Mutating a minibinder against a Cajanus cajan Pol polyprotein

A site that mixes strand backbone, greasy side chains and scattered charges poses an awkward chemical problem. A binder must cover the nonpolar surface while replacing the hydrogen bonds that polar groups give up when water leaves. The target here was the retrovirus-related Pol polyprotein from transposon TNT 1-94 of Cajanus cajan, possibly just one domain of it.

Target sequence: MKAHLKPLLLTLMIKGHKVNKVLVNGGVVINILPRTMLKRFGKILVDLKPHNILISDYAGKSSQPEGMILLDVEKGTVKRTTMFIVTPSKANFNVLLGREWIHGVGAVSSNVHQKIFFCNDDEGLEVLDADQKEYEVGMYFADQ

Starting binder, 69 residues: PPIERRRFVLKGQRFRAEFDRETGDLRIIQLPNPDGSNRPVDHDDLLIYVFQNLGFDDAAQSLRDQFLQ

The binder's third strand paired with the target from Asn52 to Ser56, while two binder helices lay across the neighbouring surface. Each candidate was made from, and compared with, the best design so far, called the template. All structures and effects on binding came from a prediction model, not from laboratory measurement.

Candidate 1. For I28Y with D57E, the call was a large drop in predicted binding. In the template, binder Ile28 made backbone hydrogen bonds to target Leu54 and Ser56 and rested against target Ile55, while binder Asp57 formed a salt bridge with target Arg99. The model could not place this variant reliably. Tyrosine may have crowded the paired strands, but its effect could not be separated from that of the longer acid.

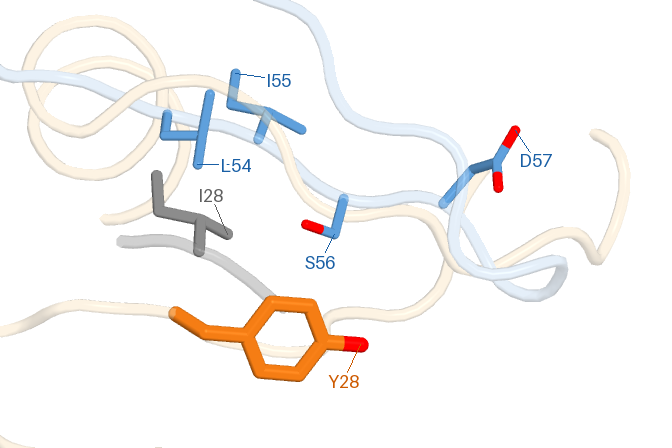
I28Y overlaid on the template's pose near target Leu54 to Asp57, with the old side chain gray, the new one orange and target residues blue. Here and below, any dashes link polar atoms that lie close in one sampled model; a bond that most other predictions lack is treated as absent in the text.

Candidate 2. When I48W was evaluated, it hurt predicted binding. Ile48, on the binder's first helix, sat among target Ile32, Phe93, Leu96 and Tyr140. Tryptophan kept Ile32 and Phe93 and reached Met139, but lost Leu96 and Tyr140. Its broad, rigid ring probably fitted this hydrophobic patch less well.

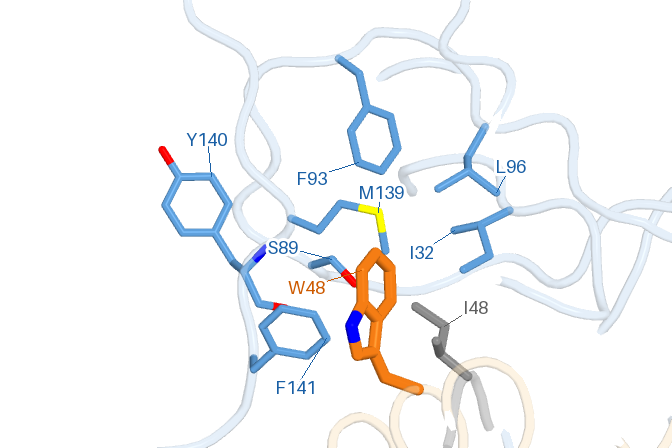
I48W among target Ile32, Phe93, Leu96, Met139 and Tyr140.

Candidate 3. Relative to the template, I29E made the modelled interaction neither stronger nor weaker, and it was not kept. Either side chain only grazed target Ser56. Side chains alternate direction along a strand, so this one probably pointed away from the surface its neighbours engaged.

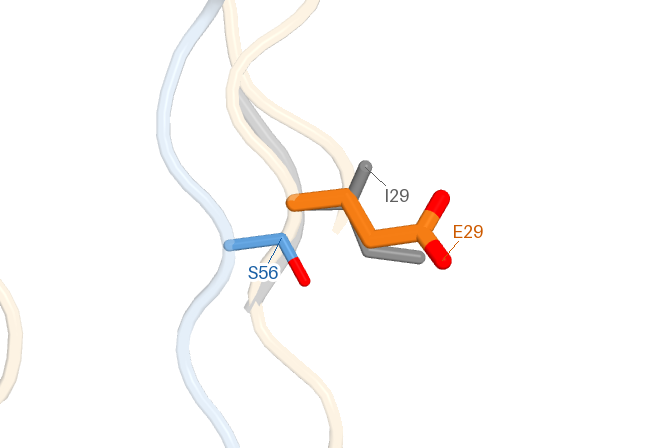
I29E beside target Ser56.

Candidate 4. For I28L with P40L, the model expected binding to fall steeply. Binder Ile28 had lain against target Ile55, whereas Pro40, in a binder loop, only brushed target Tyr58. No trustworthy complex emerged. Leucine lacks both the beta branching that suits isoleucine to strands and the ring with which proline stiffens loops, so either mutation could have been responsible.

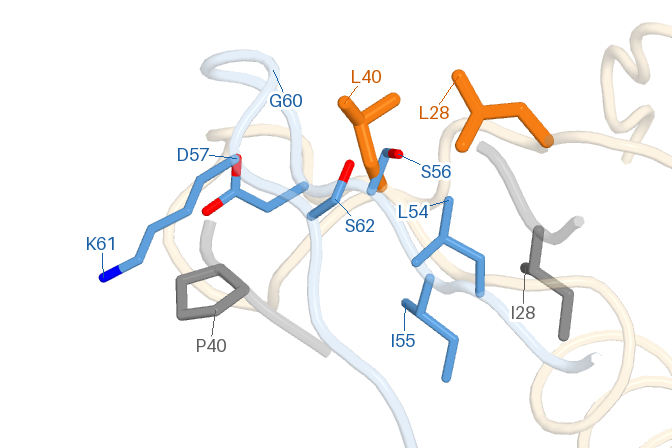
I28L and P40L overlaid on the template's pose, near target Leu54 to Asp57 and Gly60 to Ser62.

Candidate 5. The call on R27E with L54G was that predicted binding went sharply up, and this became the template. Binder Glu27, like the arginine, scarcely met target Leu54. In the binder loop between the helices, Leu54 had no lasting contact and Gly54 only skimmed target Arg99. Nearby, however, binder Phe51 and Asn53 gained backbone hydrogen bonds to target Val29 and Gly27, respectively, while binder Gln52 lost its bond to target Asn25. Glycine's flexibility may have let the loop settle against the target, although neither mutation was tested alone.

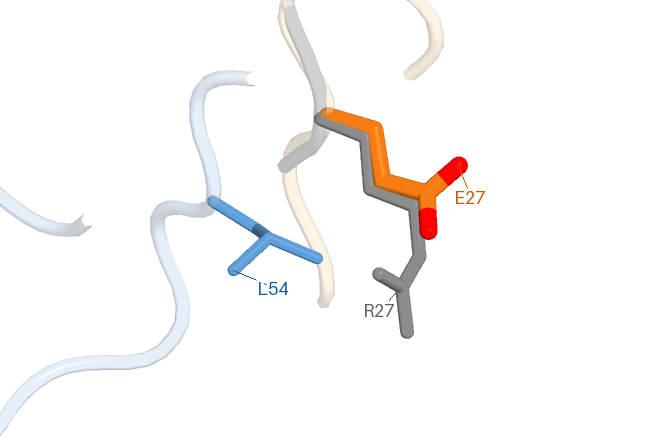
R27E beside target Leu54.

Candidate 6. Evaluated alone, Q30M reduced predicted binding. Gln30, on the binder's pairing strand, lay against target Asp57 and Tyr58 and hydrogen bonded to the Tyr58 backbone. Methionine kept the Asp57 contact and the backbone pairing with target Ser56, but lost Tyr58. A similar length evidently did not make up for the missing amide.

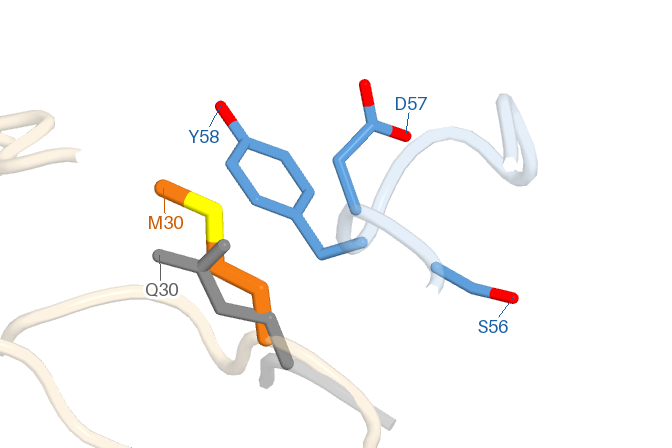
Q30M with target Ser56, Asp57 and Tyr58.

Candidate 7. Compared with the template, L26P with R39F made the modelled interaction much weaker. Binder Leu26 had paired through its backbone with target Asn52 and Leu54. Proline kept the Leu54 bond and the contact with target Ile53, but lost the Asn52 bond, as suits a residue with no backbone NH. Binder position 39 remained at the fringe of target Tyr58, making proline the likelier cause.

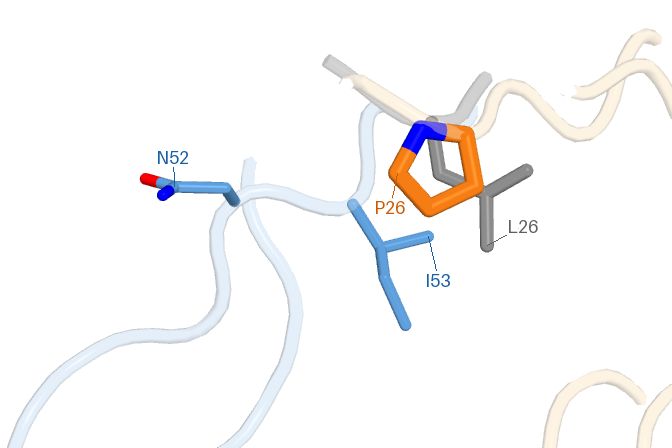
L26P beside target Asn52 and Ile53.

Candidate 8. For H43Q with F51Q, the model expected a large fall in binding. Binder Gln43 preserved histidine's contacts, including the hydrogen bond to target Ser63, and added a bond to the backbone of target Gln64. Binder Phe51 had covered target Val29 and Ile30. Gln51 touched target Val28 and Ile30 and offered side-chain hydrogen bonds, but the backbone pairing with Val29 disappeared, as did that of binder Asn53 with target Gly27. An amide was probably poor cover for this nonpolar stretch.

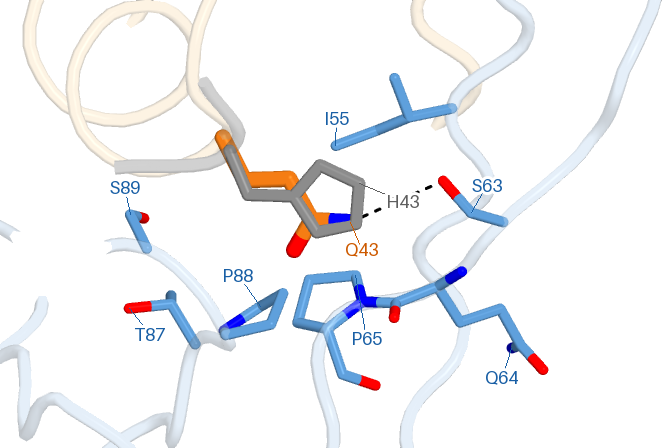
H43Q near target Ile55, Ser63, Gln64, Pro65 and Pro88.

Candidate 9. With D57M and F67E, the prediction was that binding went far down. On the binder's second helix, Met57 traded the salt bridge to target Arg99 for contact with target Val29. Binder Phe67 had nestled among target Lys49, Met68, Ile69, Leu70 and Met83, with a backbone hydrogen bond to Lys49. Glutamate retained only Leu70 and Met83. Both the lost ion pair and the charge placed on a greasy surface were plausible costs.

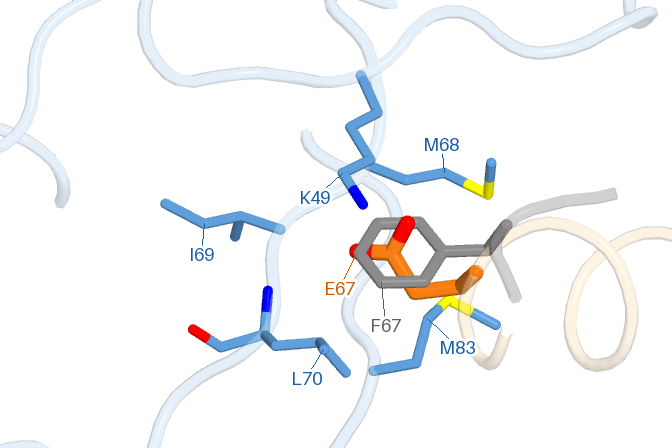
F67E among target Lys49, Met68, Ile69, Leu70 and Met83.

Candidate 10. Evaluating H43Q alone showed that it neither helped nor hurt predicted binding, so the template stayed. Glutamine lost target Pro65 but still met target Ile55 and Pro88 and hydrogen bonded to target Ser63. It could apparently do histidine's job, which pointed to F51Q as the main liability in candidate 8.

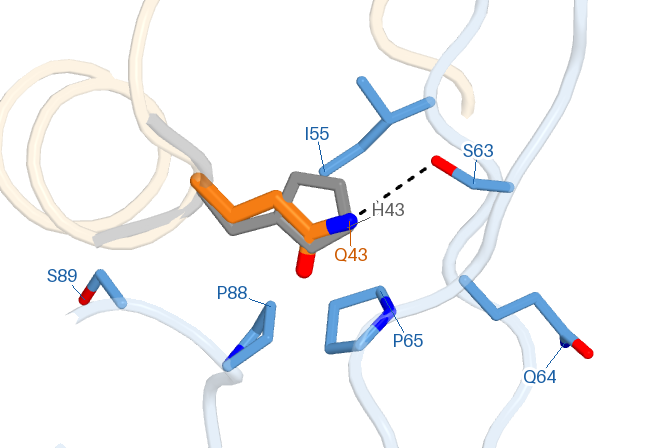
H43Q with target Ile55, Ser63, Pro65 and Pro88.

Candidate 11. Relative to the template, N38L greatly weakened the predicted interaction. Asn38, in the binder loop before the first helix, had leaned on target Tyr58. The model found no dependable placement for the variant, so contacts could not explain the loss. Asparagine often supports turns that leucine cannot, which was one possible reason.

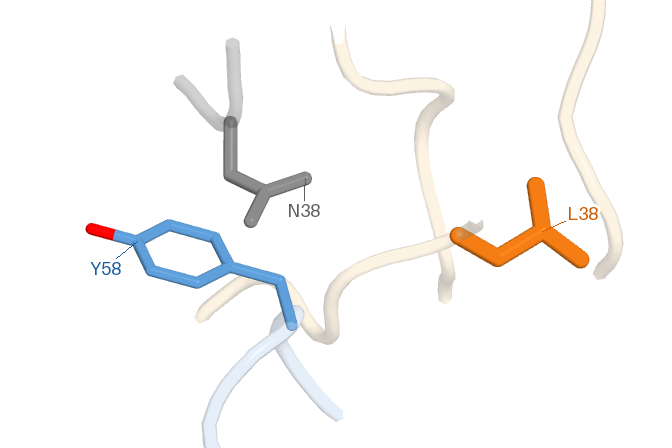
N38L overlaid on the template's pose beside target Tyr58.

Candidate 12. For G54L with R64L, binding was expected to fall heavily. With leucine restored at binder position 54, the backbone bond between binder Phe51 and target Val29, gained in candidate 5, vanished. Binder Leu64 still touched target Met83, but gave up arginine's salt bridge to target Glu100, along with its unfavorable closeness to target Arg80. The lost backbone bond fitted a role for glycine, though either mutation could have contributed.

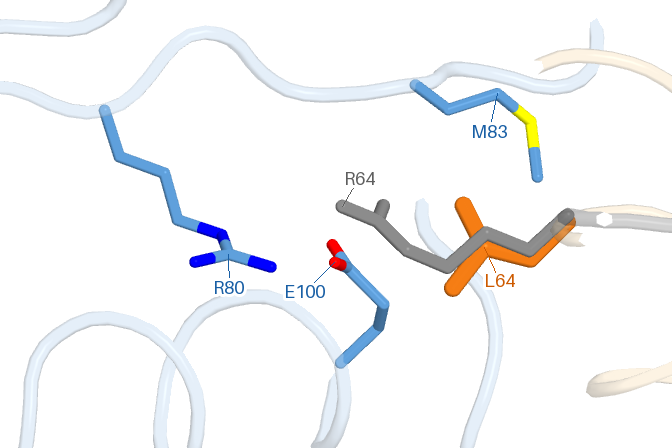
R64L near target Arg80, Met83 and Glu100.

Candidate 13. The call for F51V with A60D was a steep decline in predicted binding. Binder Phe51 and Ala60 had both touched target Val29, with Phe51 also covering target Ile30. The variant could not be positioned with confidence. Shrinking the ring may have uncovered this patch, and aspartate may have pushed a charge against it.

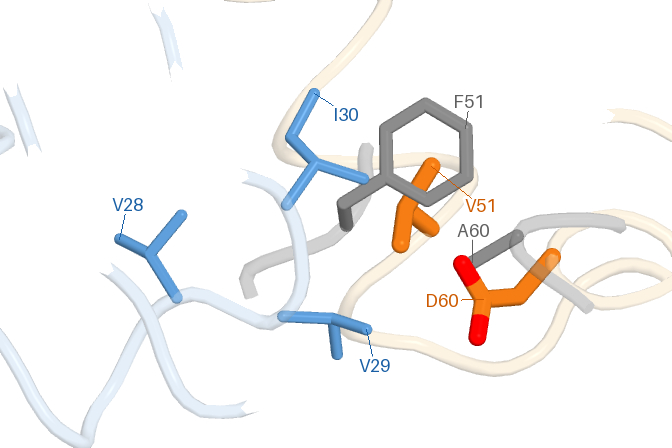
F51V and A60D near target Val28, Val29 and Ile30.

Candidate 14. On evaluation, R64Y neither improved nor harmed predicted binding, and it was not adopted. Binder Tyr64 lay against target Met83 and Glu100, without the salt bridge or the like charge near target Arg80. Those changes may have cancelled out. The bridge therefore seemed dispensable, shifting suspicion in candidate 12 toward G54L, although leucine at position 64 was never tested alone.

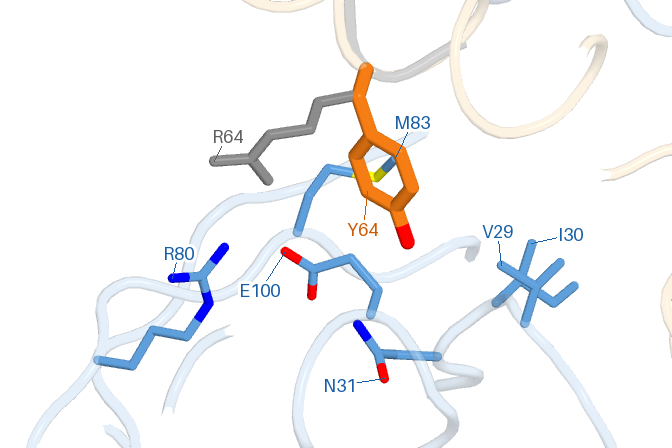
R64Y with target Arg80, Met83 and Glu100.

Candidate 15. Against the template, Q30N with L68D made the modelled interaction weaker. Binder Asn30 kept its contacts with target Ser56 and Asp57, but met target Tyr58 only through a backbone-to-backbone bond. Binder position 68 hardly reached target Lys49 before or after. The shorter amide may have lacked glutamine's reach, though L68D could not be excluded as a cause.

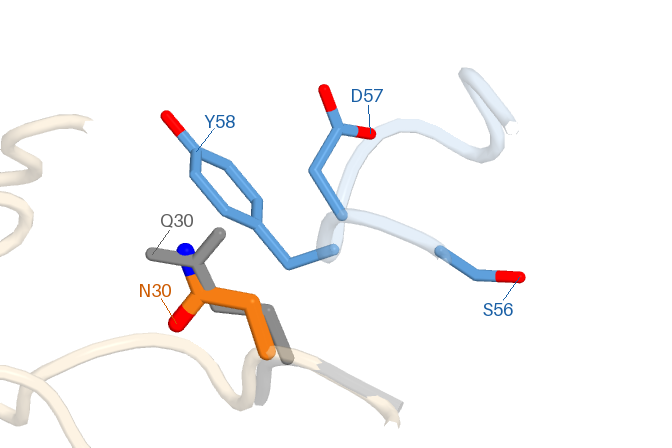
Q30N with target Ser56, Asp57 and Tyr58.

Candidate 16. For D25S with L63Y, the model expected binding to drop substantially. Binder Ser25 lost the hydrogen bond that aspartate had made to target Asn52. Binder Tyr63 kept leucine's contacts with target Ile53 and Met68 and added a bond to the Asn52 backbone. Binder Gln30 also lost its bond to target Tyr58. The shorter serine, the bulkier ring or both may have unsettled the strand pairing.

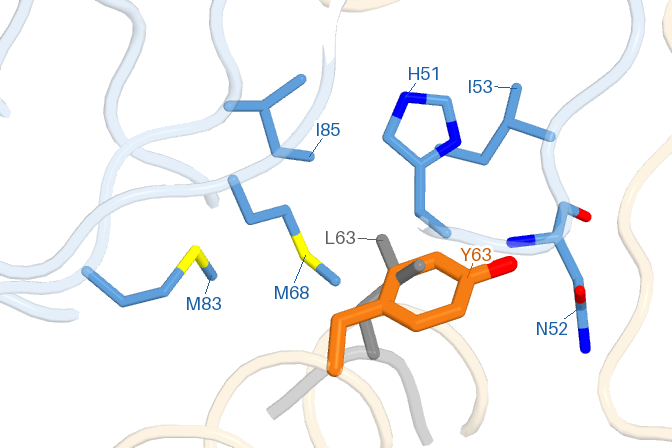
L63Y near target Asn52, Ile53 and Met68.

Candidate 17. Q52V drew a prediction of much lower binding. Both side chains touched target Val28, so the local contacts did not explain it. Farther away, binder His43 lost target Pro65 and Pro88, and binder Ile48 lost target Phe93. A beta-branched residue just past the first helix may have shifted how that helix sat.

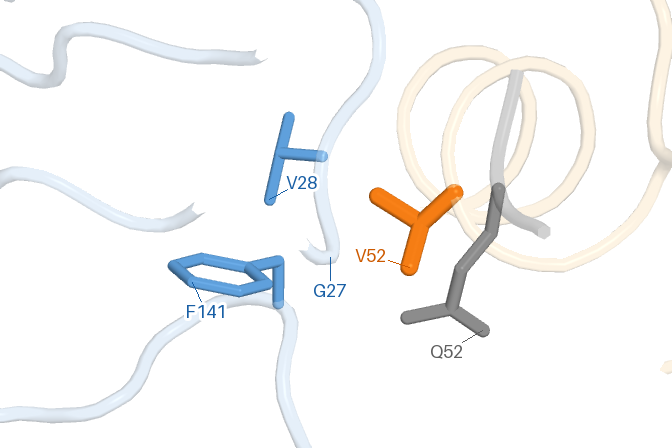
Q52V near target Gly27, Val28 and Phe141.

Candidate 18. When D44H was evaluated, it helped predicted binding and was kept. Asp44, on the binder's first helix, had touched target Thr87 and Ser89 and hydrogen bonded to Ser89. Histidine gave up that bonding but extended its contacts to target Ile32, Ala91 and Phe93, while binder Asp42 took up a hydrogen bond to Ser89. The ring probably covered this partly nonpolar surface better than a carboxylate could.

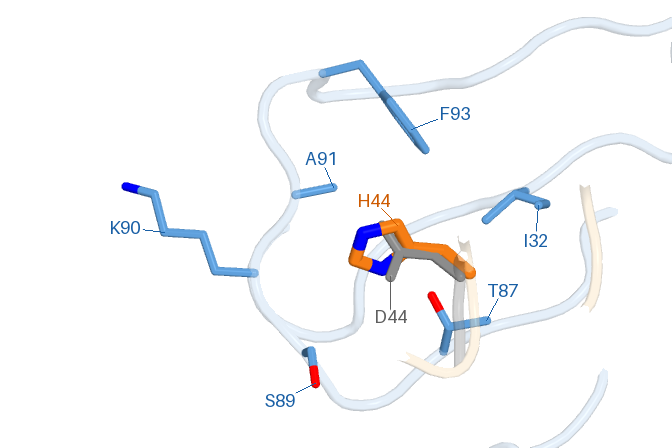
D44H among target Ile32, Thr87, Ser89, Ala91 and Phe93.

The best design overall was candidate 18, carrying R27E, L54G and D44H. It was predicted to bind far better than the starting design, with a confidently modelled interface.

Final binder: PPIERRRFVLKGQRFRAEFDRETGDLEIIQLPNPDGSNRPVDHHDLLIYVFQNGGFDDAAQSLRDQFLQ

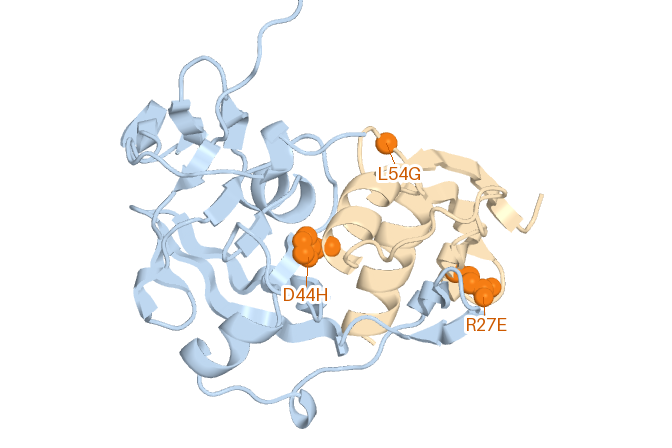
The whole final complex, with the target pale blue, the binder pale orange and side chains that differ from the start as orange spheres.

For this target, the predictions favored backbone pairing at two places: binder Leu26, Ile28 and Gln30 along target Asn52 to Ser56, and binder Phe51 and Asn53 against target Val29 and Gly27. The second arrived with Glu27 and Gly54 in the binder, with the glycine the likelier contributor. They also favored well-fitted nonpolar cover: binder Ile48 on target Ile32, Phe93 and Leu96, with the His44 ring alongside; binder Phe51 on target Val29 and Ile30; and binder Phe67 around target Met68, Leu70 and Met83.

Among polar residues, the predictions favored keeping binder Gln30 and Asn38 beside target Tyr58, and Gln52 in the binder's loop between the helices. Binder Asp25 and Asp57 reached target Asn52 and Arg99, respectively, though their value was never isolated. Binder positions 29, 43 and 64 tolerated glutamate, glutamine and tyrosine, respectively. Tryptophan at binder position 48, methionine at 30, leucine at 38 and valine at 52 were each disfavored alone. On the weaker evidence of paired mutations, the predictions also argued against replacing binder Ile28, putting proline in the pairing strand, or setting polar and charged side chains on the target's greasy patches.